# Nanobody design against a PqqD family protein

The target is a PqqD family protein from a Rhodospirillaceae bacterium.

Target sequence: MQHGRLLRNFAQKNQRFIVSEKKTYSRNPAVTETDIDDELFLVEPESEEVFYMDTVSAGLWRLLEEPASFQDIISVYSAAFPDSDSKQIENDLRKALDDLLERGLALE

Starting nanobody, numbered sequentially rather than by an antibody scheme: QVQLVESGGGLVQAEGSLRLSCLVSGDINIELEEGWYRQAPGKQREFVARIGYRGGIKYADSVRGRFTISKDNSKKTLYLQMGSLQPEDTAVYYCRLNVFGTYWGQGTQVTVSS

Structure prediction before any mutation:
């Protein structure tokens, strides 16, 4: 956590406070979820498309129950998988989040 | 390995109350979602209540106002307080835990007589 997250930014004086602008992501409230045989599916009601959520994406969707930053999401996954490569976790999560955004399942 | 054990079911008269417990054991780093589901004879398993990762609570419409989900993290126990029970609430009740996979208990029978 501490090495991958240097909170202090030394670039400018008016940025010396350790307040990063945290972009948050949320679920699209129009999307519904359905469990079938312990697998999570999301339904976009306008198009009626059904999307399967693999383990990473399902966890991400559950974490977005309330708005969350990408940094918050990485922290949860890193705690859950402490023996996994943190760069790989970040890469997998970025791809999963981007997929949710592209499909309109999650919002910025 | 993770185990979920429900208890607290039984036979109760209509308008009565029961509290179900679900003891969670095993090596769990994080709990993404905890919930209760039920299955009546001849019906599909249906959602009853859940607590999300951030503590948000959701109920099925049929139980809202009558049932209360809660948890005690120190005892690793999920609860379902069921009040104003009706014969239509008769079912096997299951707890469910999502970590990054899905785990179910074996279920506890609740029978509500008229």
């Amino acid at each position: 956590m501490q090495h991958g997250r240097l909170l202090r930014n030394f670039a400018q004086k008016n940025q010396r406070f350790i307040v990063s602008e945290k972009k948050t992501y949320s679920r699209n409230p129009a999307v519904t979820e359905t469990d079938i045989d312990d697998e999570l599916f999301l339904v976009e009601p306008e198009s009626e498309e059904v999307f399967y959520m693999d383990t990473v994406s399902a966890g991400l969707w559950r974490l977005l129950e309330e708005p969350a930053s990408f940094q918050d999401i990485i922290s949860v996954y890193s705690a859950a998988f402490p023996d996994s490569d943190s760069k790989q976790i970040e890469n997998d999560l970025r791809k999963a989040l981007d997929d949710l955004l592209e499909r309109g399942l999650a919002l910025e | 390995q993770v185990q979920l054990v429900e208890s607290g079911g039984g036979l109760v008269q209509a308008e009565g109350s029961l509290r179900l417990s679900c003891l969670v054991s095993g090596d769990i780093n994080i709990e993404l979602e905890e919930g209760w589901y039920r299955q009546a004879p001849g019906k599909q398993r249906e959602f009853v209540a859940r607590i999300g990762y951030r503590g948000g609570i959701k109920y099925a419409d049929s139980v809202r106002g009558r049932f209360t989900i809660s948890k005690d993290n120190s005892k690793k126990t999920l609860y379902l307080q069921m009040g104003s029970l009706q014969p239509e609430d008769t079912a096997v009740y299951y707890c469910r835990l999502n970590v990054f996979g899905t785990y179910w208990g074996q279920g506890t029978q609740v029978t509500v007589s008229s």

All structures and outcomes here are computed predictions, and real binding may differ.

## CDR1 and CDR2 along the target's helices

Problem: What do Y53Q and R54K do together in CDR2?

Solution: They are expected to reduce affinity sharply. In the starting design, binder Tyr53 rests on target Leu63 and Val76 and makes a backbone hydrogen bond to Glu65, while binder Arg54 lies against target Glu66. The mutant has no reliable docking. Trading an aromatic ring for polar glutamine is the likelier cause, although the mutations are not separated.

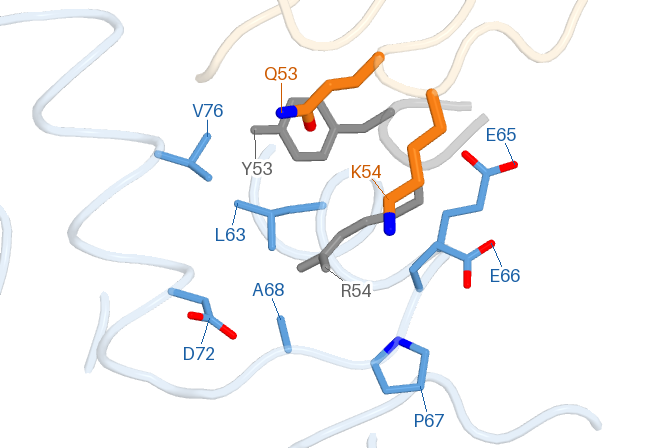
Y53Q and R54K near target Leu63, Glu65, Glu66 and Val76, with old side chains gray, new ones orange and target residues blue. Only one of the repeated predictions is pictured each time, with dashes for its possible hydrogen bonds; a bond that most other predictions lack is treated as absent in the text.

Problem: How does E33N in CDR1 fare alongside R54H?

Solution: The modelled interaction gets much weaker. Binder Glu33 forms a salt bridge with target Arg62, though it also sits near the target's own Glu33. Asparagine removes that charge, and histidine shortens the side chain beside target Glu66. No dependable complex emerges, and neither mutation can be blamed alone.

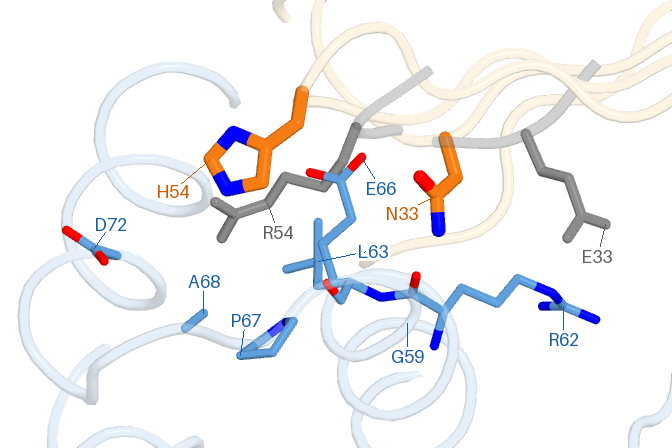
E33N and R54H with target Arg62, Leu63 and Glu66.

Problem: What follows from I30V in CDR1?

Solution: It is expected to enhance affinity, and the mutant becomes the current lead. Binder Ile30 contacts target Val76 and Ala80; valine keeps both and adds Ala79. The shorter hydrophobic side chain may settle more closely against this helix.

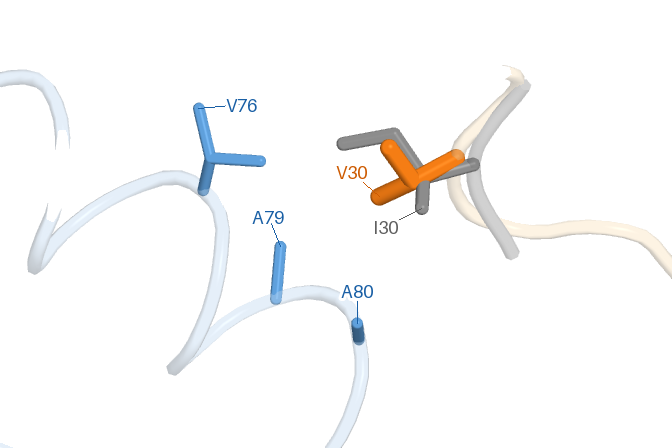
I30V beside target Val76, Ala79 and Ala80.

Problem: What happens when R54K is paired with G56S in CDR2?

Solution: The pair is predicted to be harmless but no better, so it is not kept. Binder Lys54 still lies against target Glu66 but loses the backbone hydrogen bond that arginine makes to Glu65 in the current lead. Binder Ser56 forms a hydrogen bond to target Glu65, which glycine only brushes. Loss and gain may cancel.

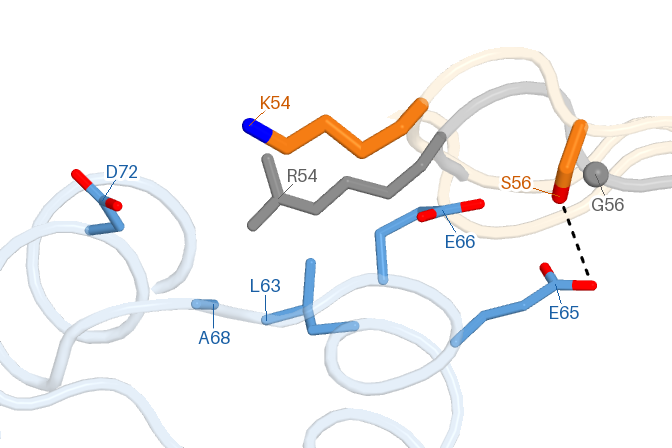
R54K and G56S near target Glu65 and Glu66.

Problem: And if R54K comes with L32G in CDR1?

Solution: This mutant is far inferior by the score. Binder Leu32 nestles against target Gly59, Arg62 and Leu63, and Arg54 meets target Glu65 and Glu66. The mutant cannot be placed with confidence. Since R54K was tolerated alongside G56S, suspicion falls on glycine, which removes the leucine's packing surface and may loosen the loop.

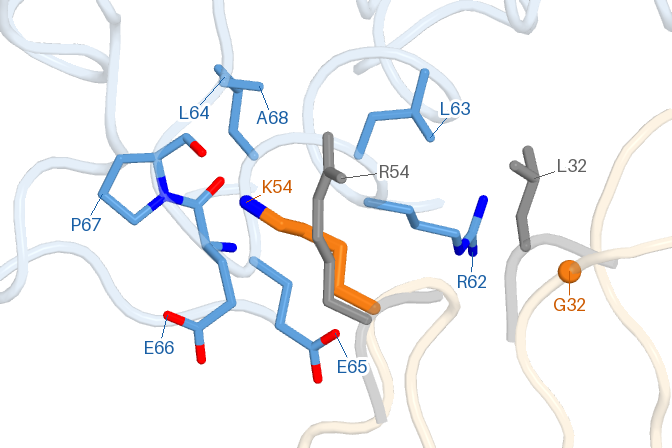
L32G and R54K, overlaid on the lead's pose, with target Arg62, Leu63, Glu65 and Glu66.

Problem: What is the effect of L32T with K58V in CDR2?

Solution: The pair is expected to hurt badly, and the docking is again uncertain. Binder Lys58 has no lasting target contact, which points toward position 32. Short, polar threonine probably cannot cover target Gly59, Arg62 and Leu63 as leucine does.

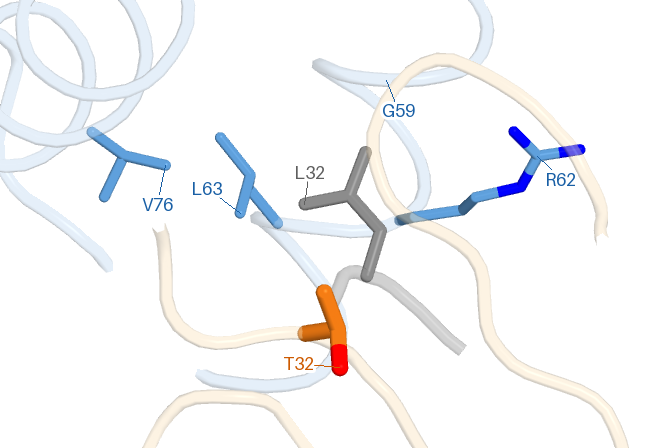
L32T facing target Gly59, Arg62 and Leu63.

Problem: How does L32Y do with K58S?

Solution: The modelled interaction is far weaker, with no trustworthy binding position. Tyrosine may be too bulky for the space Leu32 fills against the target helix. All three replacements of binder Leu32 came with a second mutation, but together they suggest that leucine's size and shape matter.

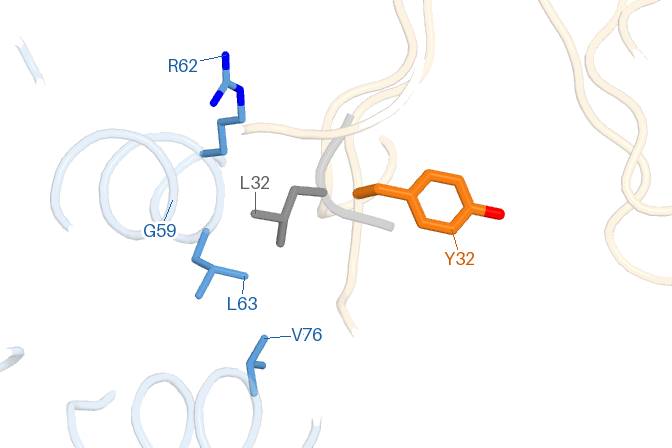
L32Y, overlaid on the lead's pose, with target Gly59, Arg62 and Leu63.

## CDR3 and the edge of CDR2

Problem: What does T102N change in CDR3?

Solution: Predicted affinity is essentially unchanged, and the current lead stays. Binder Thr102 leans on Asp38 in a target loop, whereas asparagine only grazes it. This packing seems to contribute little.

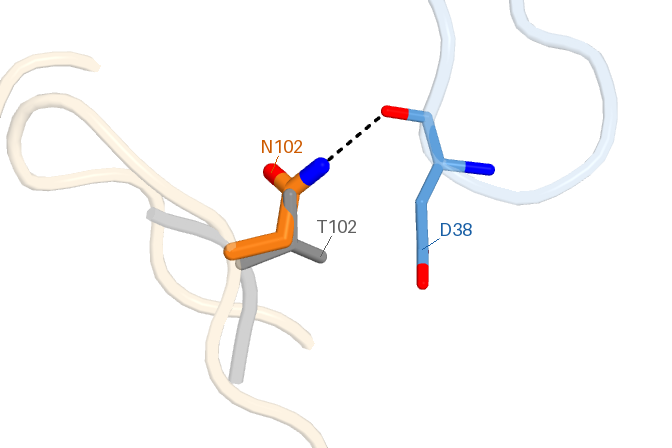
T102N next to target Asp38.

Problem: What comes of F100L in CDR3?

Solution: It is predicted to be very harmful. Binder Phe100 reaches target Thr55, Gly59, Tyr77, Ala80 and Phe81. Leucine keeps the contacts with target Tyr77, Ala80 and Phe81 but loses Thr55 and Gly59. Hydrophobicity alone appears insufficient: the broad ring probably spans the gap between the helices better.

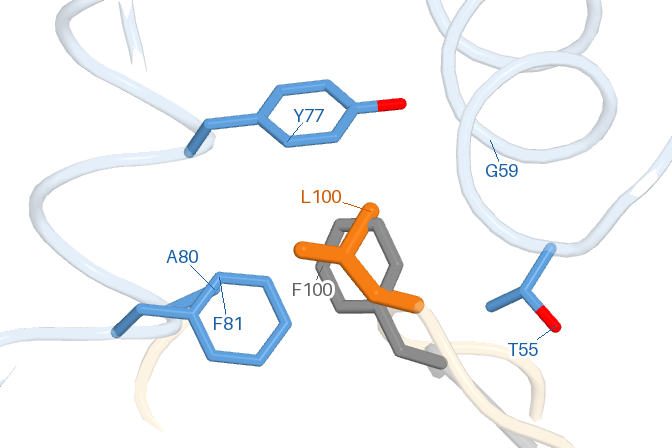
F100L among target Thr55, Gly59, Tyr77, Ala80 and Phe81.

Problem: How does the interface respond to G56D in CDR2?

Solution: Affinity is expected to fall steeply. Binder Gly56 lightly touches target Glu65, and with aspartate no convincing complex is found. Neutral serine was tolerated here alongside R54K, so repulsion from target Glu65 and nearby Glu66 is more plausible than a strict need for glycine.

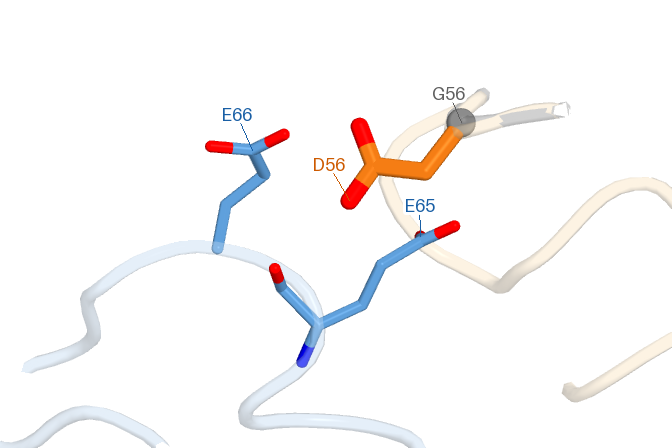
G56D, overlaid on the lead's pose, near target Glu65 and Glu66.

Problem: What about R54S in CDR2 with N98D in CDR3?

Solution: The modelled interaction gets stronger, and both mutations enter the current lead. Binder Asp98 keeps asparagine's packing on target Arg62 and adds a salt bridge to it. Binder Ser54 retains the backbone hydrogen bond to target Glu65 and now lies against that residue as well as Glu66. Elsewhere, binder Arg50 moves away from the like-charged target Arg27, and binder Tyr53 leaves target Val76. The salt bridge is an appealing explanation, but either mutation could contribute.

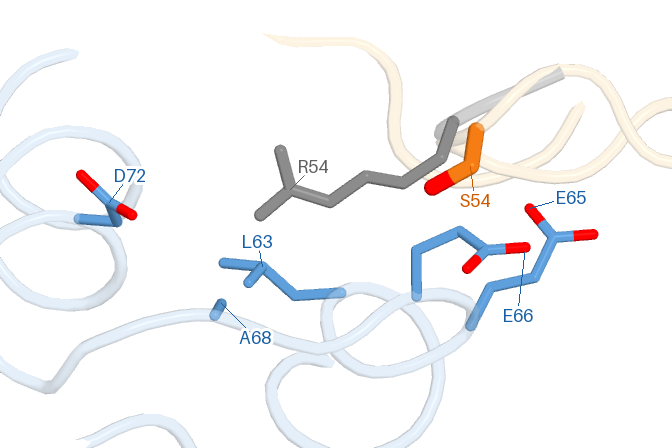
R54S beside target Glu65 and Glu66.

## Around target Arg62 and the rim

Problem: What results from E33G in CDR1 with F100V in CDR3?

Solution: The mutant is markedly inferior by the score, and the nanobody shifts on the target. Binder Gly33 loses the salt bridge to target Arg62. Binder Val100 keeps target Tyr77 and Phe81 and gains Thr55, but gives up Gly59 and Ala80. Binder Arg50 switches its salt bridge from target Glu33 to Glu65, which binder Ser54 releases. Given F100L, losing the ring probably explains part of the decline.

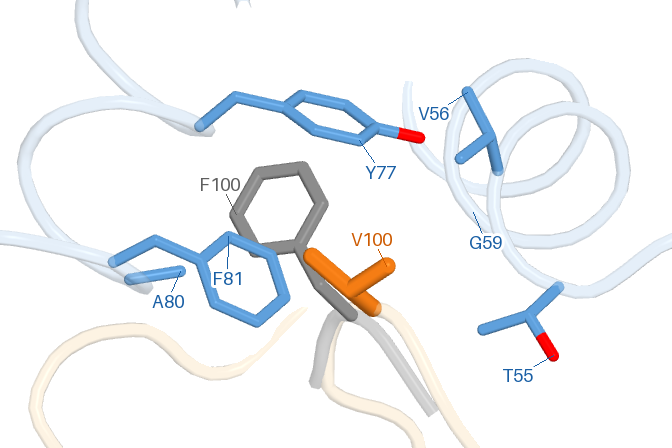
F100V, with the old binder overlaid on the new pose, among target Thr55, Gly59, Tyr77, Ala80 and Phe81.

Problem: What do E31L in CDR1 and V99N in CDR3 bring?

Solution: They are predicted to be helpful, and both are carried forward. Binder residue 31 makes no persistent target contact before or after, and binder Asn99 just skims target Arg62, where valine had no lasting contact. These contacts do not explain the gain. The effect may be indirect, since target Asp38 acquires a salt bridge from binder Arg96 and a hydrogen bond from binder Thr102 to its backbone.

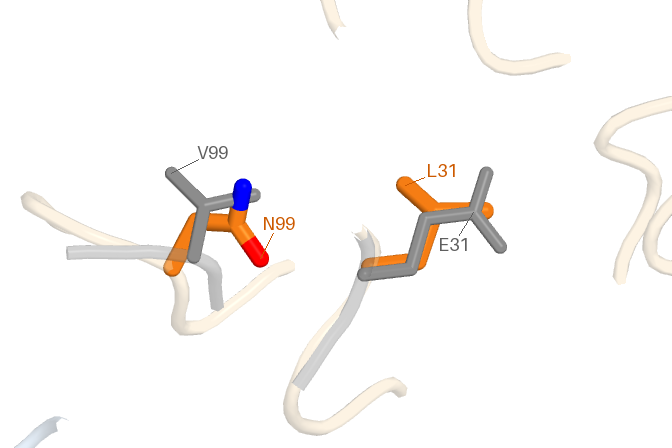
E31L and V99N, with no target residue close enough to draw.

Problem: How does N29L in CDR1 fare with T102N?

Solution: The pair is expected to reduce affinity greatly. Binder Asn29 hydrogen-bonds to the backbone of target Ala79; leucine's side chain cannot, and makes only a glancing contact. Binder Asn102 keeps the hydrogen bond to the target Asp38 backbone but loses threonine's packing. T102N alone was neutral in an earlier lead, making N29L the likelier cause.

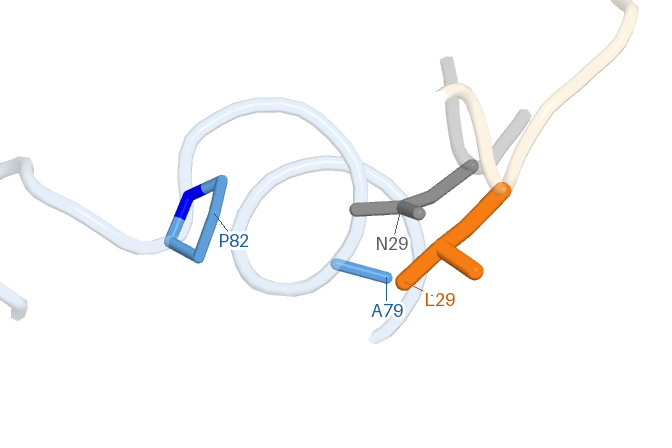
N29L near target Ala79 and Pro82.

Problem: What does G55Y do in CDR2?

Solution: It is expected neither to help nor to hurt, and is not adopted. At binder position 55, glycine and tyrosine alike scarcely reach target Glu65, so the ring probably points into solvent.

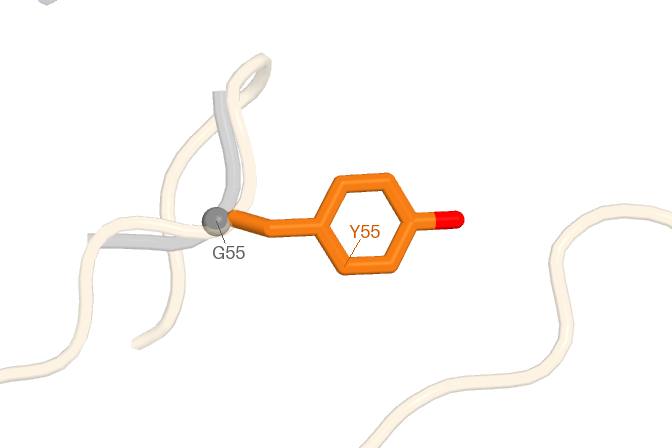
G55Y, with no target residue close enough to draw.

Problem: What is the effect of E33L in CDR1?

Solution: The modelled interaction is about as strong as before, so the current lead stands. Binder Leu33 gives up both the salt bridge to target Arg62 and the repulsion from target Glu33, and rests on target Glu65 instead. Binder Arg50 gains a salt bridge to target Glu65, while binder Val30, Leu32 and Tyr53 each lose a contact. These changes may balance, and the salt bridge from position 33 appears dispensable in this lead.

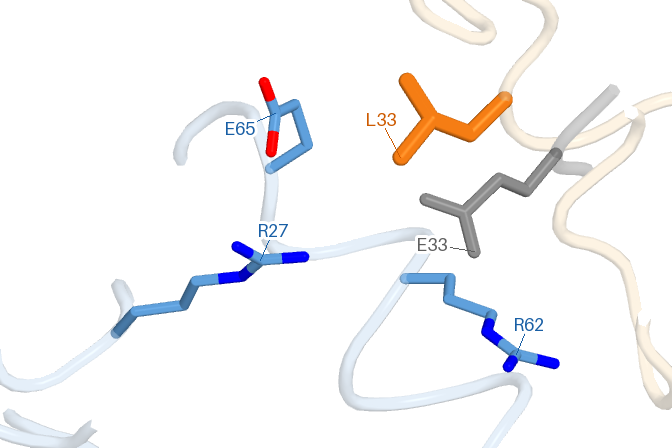
E33L with target Arg27, Arg62 and Glu65.

## The whole interface

The best design carries I30V, E31L, R54S, N98D and V99N. It is far superior to the start by the score, and its interface is modelled with confidence.

Final sequence: QVQLVESGGGLVQAEGSLRLSCLVSGDINVLLEEGWYRQAPGKQREFVARIGYSGGIKYADSVRGRFTISKDNSKKTLYLQMGSLQPEDTAVYYCRLDNFGTYWGQGTQVTVSS

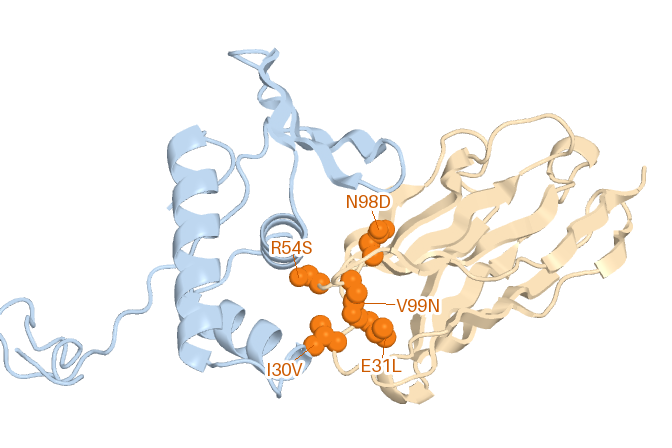
The final complex, with the target pale blue, the binder pale orange and side chains that differ from the start as orange spheres.

## What the target wants from a binder

The predictions favor closely fitted hydrophobic side chains on the target's helices. Binder Phe100 covers target Thr55, Tyr77, Ala80 and Phe81, and binder Val30 suits target Val76, Ala79 and Ala80. Paired mutations also support keeping binder Leu32 against target Gly59, Arg62 and Leu63, and binder Tyr53 on target Leu63.

Around this core, they favor complementary polar groups. Binder Asp98 pairs with target Arg62, and binder Arg96 with target Asp35 and Asp38, though neither was tested alone. Binder Thr102 and Trp104 also hydrogen-bond to target Asp38, and binder Asn29 to the backbone of target Ala79. Small, neutral binder residues at 54 and 56 sit well beside target Glu65.

The predictions argue against smaller aliphatic residues at binder position 100 and negative charge at 56, and probably against replacing Leu32, Tyr53 or Asn29. Tyrosine at 55, leucine at 33 and asparagine at 102 are each tolerated alone but bring no predicted gain.